Side-chain edits in a nanobody designed against a GSKIP domain-containing protein

The target is a GSKIP domain-containing protein from Fomitopsidaceae: MDCQQTVAPSSSVSGSPHSLPDAFPGGELLNALKEHSFGISHYGILRTSPHEAKARVVLLEENVVTVLLTTDGYSIADGDECRGGTFESLEDLLAAVSPRFVESRQQSLIAKLQLLAESEDRQKEI

The starting nanobody, numbered sequentially along its chain, is: QVQLQESGGGLVQAGGSLRLSCAASGSVSSFRIIGWYRQAPGKQREFVAISTRKGSDYAGSVKGRFTISRDNAKNTVYLQMNSLEPEDTAVYYCNVLLGGEQYWGQGTQVTVSA

All structures and outcomes here come from prediction, and none has been measured.

The first design changes lysine 54 to phenylalanine and aspartate 57 to glycine, both in CDR2, and ranks far lower than the starting nanobody, which remains the template. Lys54 lies against the target's Glu62 and hydrogen-bonds to its Asn63, while Asp57 forms a salt bridge with target Arg56. The variant has no reliable pose, plausibly because both charged side chains are removed at once.

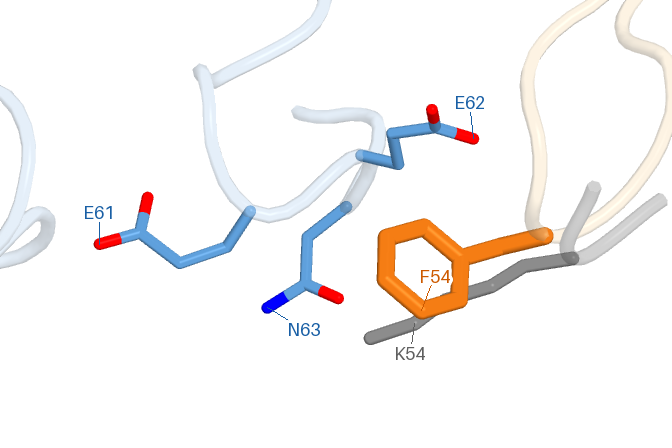
Lysine 54 to phenylalanine, overlaid on the template's pose near target Glu61, Glu62 and Asn63, with the old side chain gray, the new orange and the target blue. In every panel, a dashed line is a polar contact in that particular model; the discussion ignores those that don't recur across predictions.

Changing isoleucine 33 to alanine in CDR1 and leucine 97 to serine in CDR3 is predicted to impair binding. Ala33 still touches target His42, but Ser97 trades the leucine's packing against target Ser37, Ile40 and His42 for a hydrogen bond to the target's Ser41 backbone. The pose shifts, perhaps because two small side chains fill the space poorly.

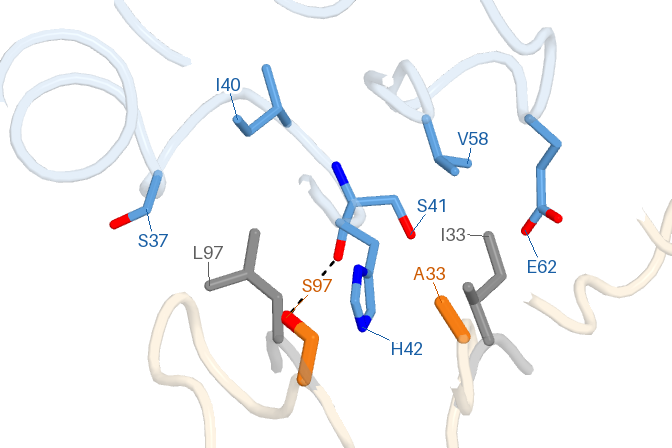
Leucine 97 to serine and isoleucine 33 to alanine, near target Ser37, Ile40, Ser41 and His42.

Aspartate 57 to glutamate, together with valine 96 to tyrosine in CDR3, is predicted to be harmless and leaves the template unchanged. Glu57 keeps contact with target Val64 but loses the bridge to Arg56, and Tyr96, like the valine, only grazes target His42. New hydrogen bonds from the binder's Arg45 and Asn95 to the target backbone may compensate.

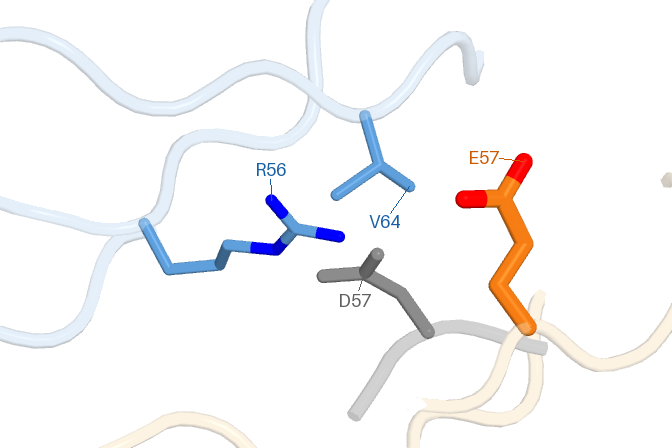
Aspartate 57 to glutamate, beside target Arg56 and Val64.

With valine 96 to phenylalanine and leucine 97 to threonine, the design ranks higher and becomes the template. Phe96 remains marginal to the interface. Thr97 gives up the leucine's contacts to lie against target Tyr43 and hydrogen-bond to its backbone, and the binder's Ile50 gains contact with target Val64. A short polar side chain seems suited to this exposed strand, although the two edits cannot be credited separately.

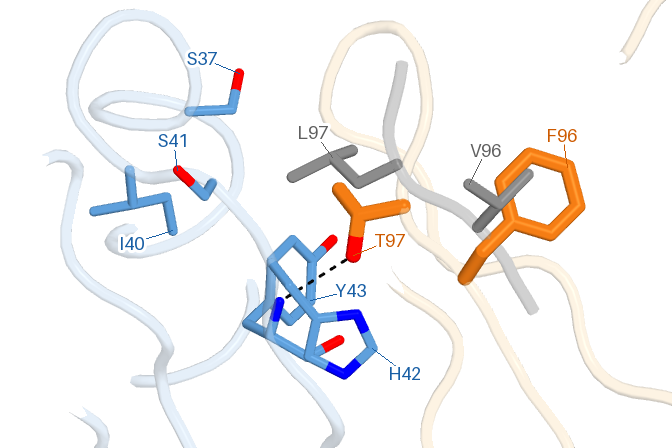
Leucine 97 to threonine and valine 96 to phenylalanine, near target Ser41, His42 and Tyr43.

Isoleucine 33 to valine and asparagine 95 to phenylalanine, the latter in CDR3, come out far behind in the prediction. Val33 retains contact with target His42 and Val58, and Phe95 presses on His42 where the asparagine only brushed the strand. The pose moves, and framework contacts with target Leu46 and Arg47 disappear despite gains elsewhere. The ring may be too bulky for this spot.

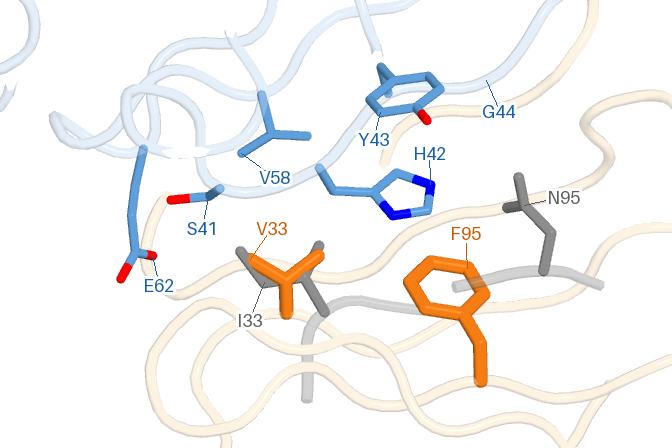
Isoleucine 33 to valine and asparagine 95 to phenylalanine, near target His42, Tyr43, Gly44 and Val58.

The design carrying isoleucine 33 to aspartate and phenylalanine 96 to serine ranks lower. Asp33 gains a hydrogen bond to target Ser41, but loses contact with Val58 and brings its negative charge close to the target's Glu62. Repulsion is a likely cost, though Ser96, still hardly touching the target, could contribute indirectly.

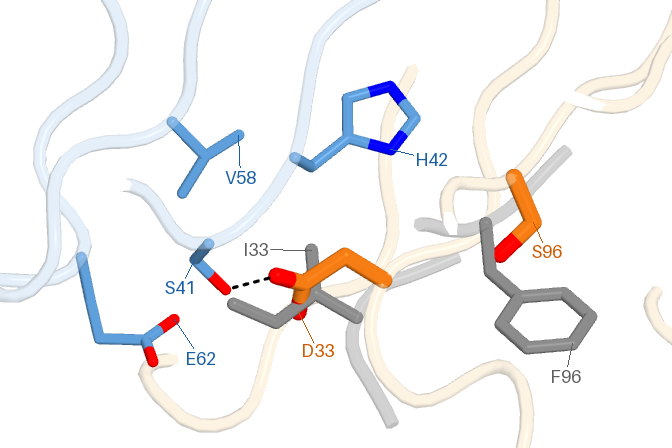
Isoleucine 33 to aspartate and phenylalanine 96 to serine, near target Ser41, His42, Val58 and Glu62.

Two CDR3 edits, threonine 97 to valine and glycine 100 to valine, are predicted to be very harmful. In the template, both positions hydrogen-bond to target Tyr43, Gly100 through its own backbone. Valine resembles threonine in shape but lacks the hydroxyl, and it cannot adopt all the backbone angles open to glycine. Either could explain why no dependable pose emerges.

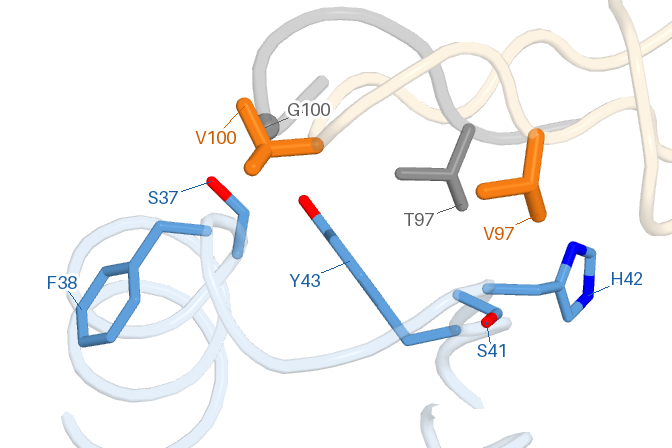
Threonine 97 to valine and glycine 100 to valine, overlaid on the template's pose near target Ser37 and Tyr43.

Isoleucine 33 to alanine returns, now with glycine 35 to serine in CDR1, and the design ranks far lower. Its placement on the target is uncertain. Alanine offers less surface for target His42 and Val58, while serine adds a side chain where Gly35 just reaches His42, so lost packing and crowding are both possible.

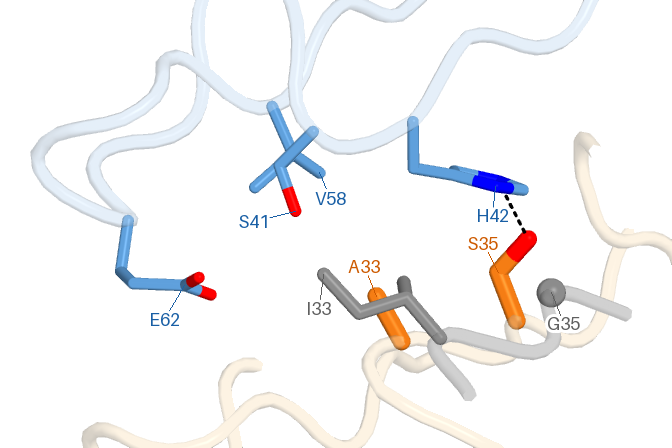
Isoleucine 33 to alanine and glycine 35 to serine, near target His42 and Val58.

Threonine 97 to isoleucine with glycine 100 to leucine is predicted to impair binding severely. As with the two valines, no convincing complex forms. Hydrophobic side chains of either size thus seem a poor substitute for the pair that hydrogen-bonds to target Tyr43, although which position matters more is unresolved.

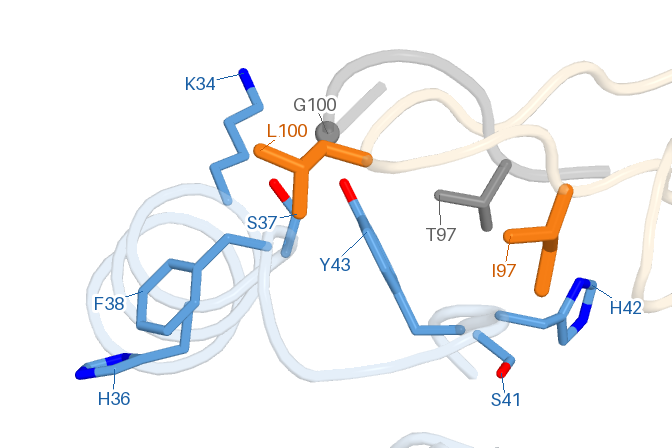
Threonine 97 to isoleucine and glycine 100 to leucine, overlaid on the template's pose near target Ser37 and Tyr43.

When aspartate 57 to tryptophan accompanies threonine 97 to asparagine, the design falls far behind in the prediction. Asn97 preserves the bond to the target's Tyr43 backbone and adds contact with His42. Trp57 touches target Val64 but cannot form the bridge to Arg56. Since glutamate lost that bridge without evident cost, the ring's bulk or the missing negative charge may matter more, and the asparagine cannot be excluded.

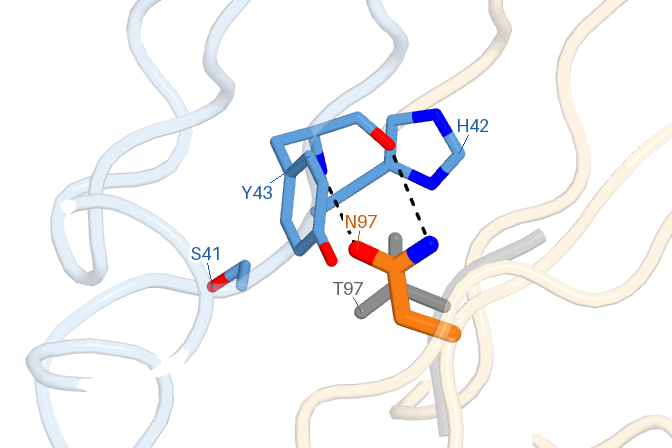
Threonine 97 to asparagine, beside target Ser41, His42 and Tyr43.

Isoleucine 33 to threonine and lysine 54 to histidine rank far lower together. The template's Lys54 hydrogen-bonds to the target's Glu61 backbone and Asn63 and lies against Glu62. Histidine is shorter and mostly uncharged, probably a poorer match for this acidic patch, while threonine offers less hydrophobic surface to target Val58. No pose is firm enough to show which applies.

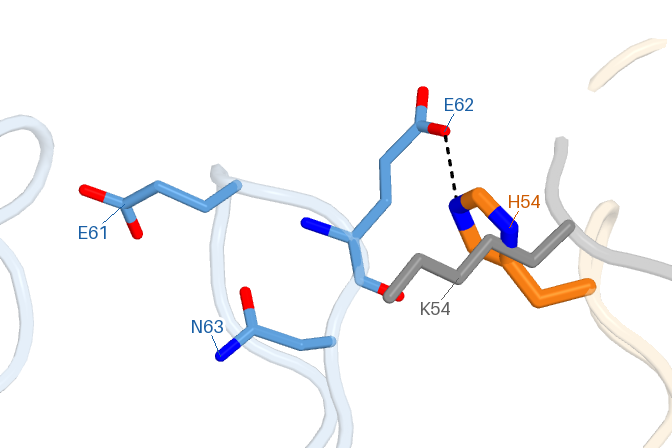
Lysine 54 to histidine, near target Glu61, Glu62 and Asn63.

Asparagine 95 to threonine, paired with phenylalanine 96 to leucine, is predicted to be harmful. Both positions have little direct contact before or after, so the effect appears indirect. The binder's Thr97 switches its hydrogen bond from the target's Tyr43 backbone to His42, and the binder's Arg53 loses its salt bridge with target Glu62.

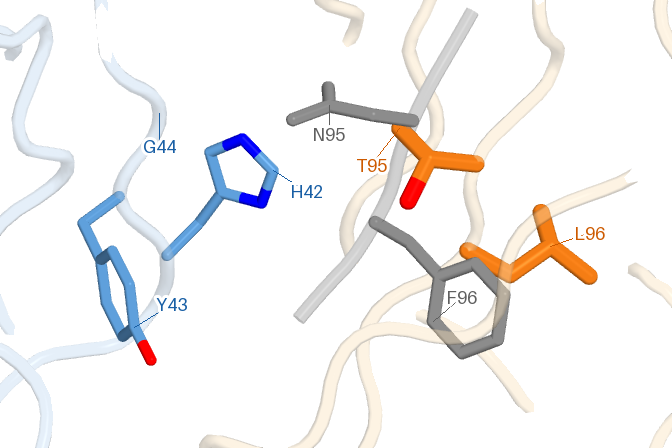
Asparagine 95 to threonine and phenylalanine 96 to leucine, near target His42, Tyr43 and Gly44.

Combining threonine 52 to aspartate in CDR2 with phenylalanine 96 to leucine puts the design far behind in the prediction. Thr52 rests against target Val58 and Glu62, whereas Asp52 loses the former and sets a like charge beside the latter. The backbone bond from the binder's Arg53 to Glu62 also goes. Repulsion again seems likely, though Leu96 may share the cost.

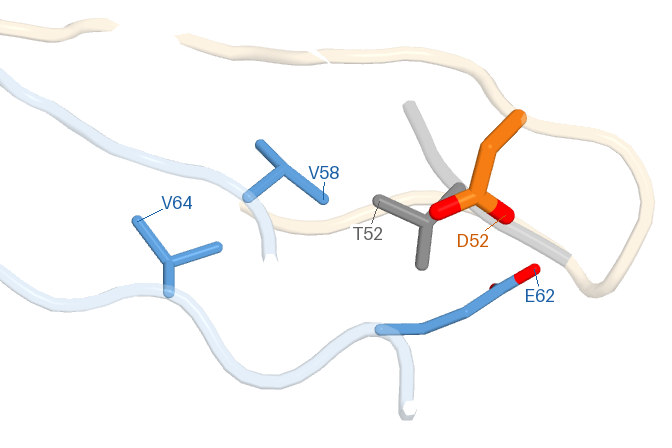
Threonine 52 to aspartate, near target Val58, Glu62 and Val64.

Phenylalanine 31 to asparagine and isoleucine 33 to lysine, both in CDR1, are predicted to improve binding, and this design becomes the template. Position 31 has no lasting target contact in either form. Lys33 leaves target His42 but keeps Val58, hydrogen-bonds to Ser41 and forms a salt bridge with Glu62. Its hydrocarbon stem can pack as isoleucine did while its positive tip meets the acid that Asp33 probably repelled. Lysine is therefore the likelier contributor, although it is not tested alone.

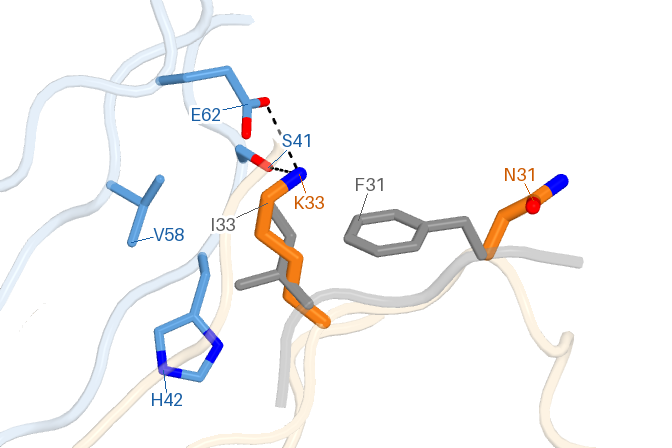
Isoleucine 33 to lysine and phenylalanine 31 to asparagine, near target Ser41, His42, Val58 and Glu62.

Against this template, lysine 33 to proline with threonine 97 to serine ranks far lower. Pro33 touches only target His42, forfeiting the bonds to Ser41 and Glu62. Ser97 retains a hydroxyl yet loses target Tyr43, which suggests that threonine's methyl group helps position it, unless the proline has disturbed the fit.

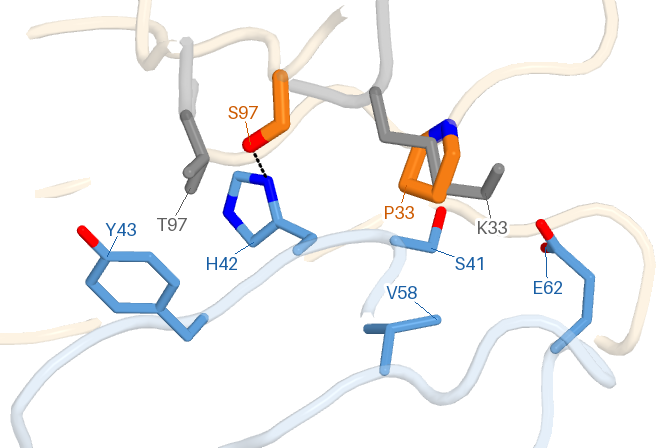
Lysine 33 to proline and threonine 97 to serine, near target Ser41, His42, Tyr43 and Glu62.

Lysine 54 to histidine and threonine 97 to phenylalanine are predicted to impair binding greatly. The edits replace residues that hydrogen-bond in two separate regions, the target's Glu61 and Asn63 and its Tyr43 backbone. Weakening both may be why the nanobody finds no settled position.

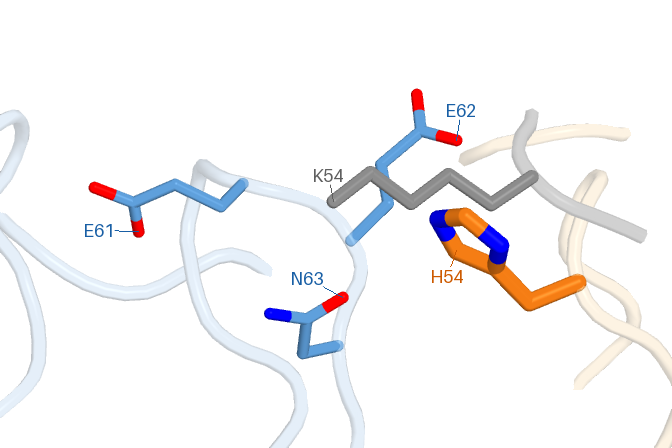
Lysine 54 to histidine, beside target Glu61, Glu62 and Asn63.

Lysine 54 to histidine with glycine 100 to threonine also comes out far behind in the prediction, again without a trustworthy pose. The template's Gly100 bonds through its backbone to target Ser37 and Tyr43, an arrangement that a branched side chain might distort. Every replacement at binder position 54 or 100 has ranked far lower, but always alongside a second edit.

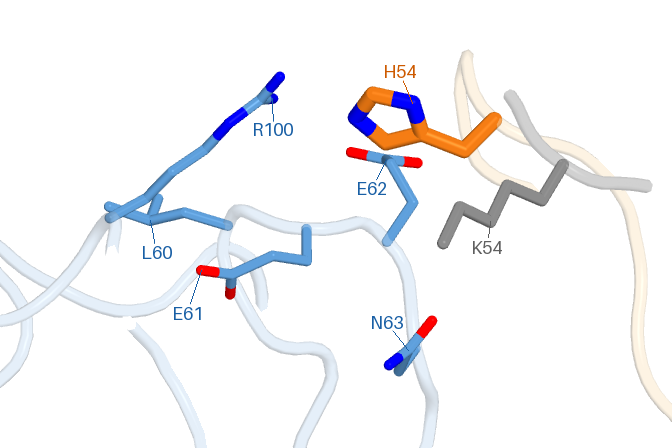
Lysine 54 to histidine, overlaid on the template's pose near target Leu60, Glu61, Glu62 and Asn63.

The best design therefore carries Asn31, Lys33, Phe96 and Thr97. It ranks far higher than the start, and its predicted interface is of moderate confidence. Its sequence is: QVQLQESGGGLVQAGGSLRLSCAASGSVSSNRKIGWYRQAPGKQREFVAISTRKGSDYAGSVKGRFTISRDNAKNTVYLQMNSLEPEDTAVYYCNFTLGGEQYWGQGTQVTVSA

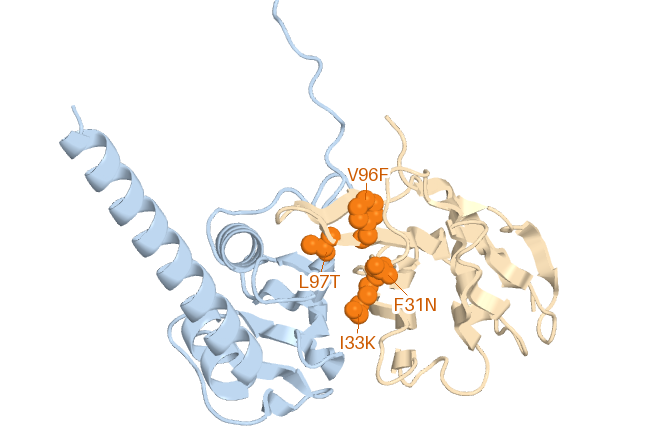
The final complex, with the target pale blue, the binder pale orange and the side chains that differ from the start as orange spheres.

The predictions favor a binder that engages two regions of this target. Around the target's Glu61, Glu62 and Asn63, they favor long, positive side chains, supplied by Lys33, Arg53 and Lys54, and disfavor aspartate at binder positions 33 and 52. Along the target strand from Ser41 to Ile45, they favor compact hydrogen-bonding residues, namely Asn95, Thr97 and Gly100. Threonine appears to offer the best balance of size and polarity at 97, while bulk at 95 and any side chain at 100 look best avoided.

Supporting contacts come from the binder's Tyr37, Phe47 and Ile50, which between them cover target His42, Leu46, Arg56 and Val58, and from its Glu101, which pairs with target Lys34. Only designs with an acid at binder position 57, near target Arg56, and an aromatic residue or the original valine at 96 hold their rank. Because all edits come in pairs, these preferences remain inferences about individual positions.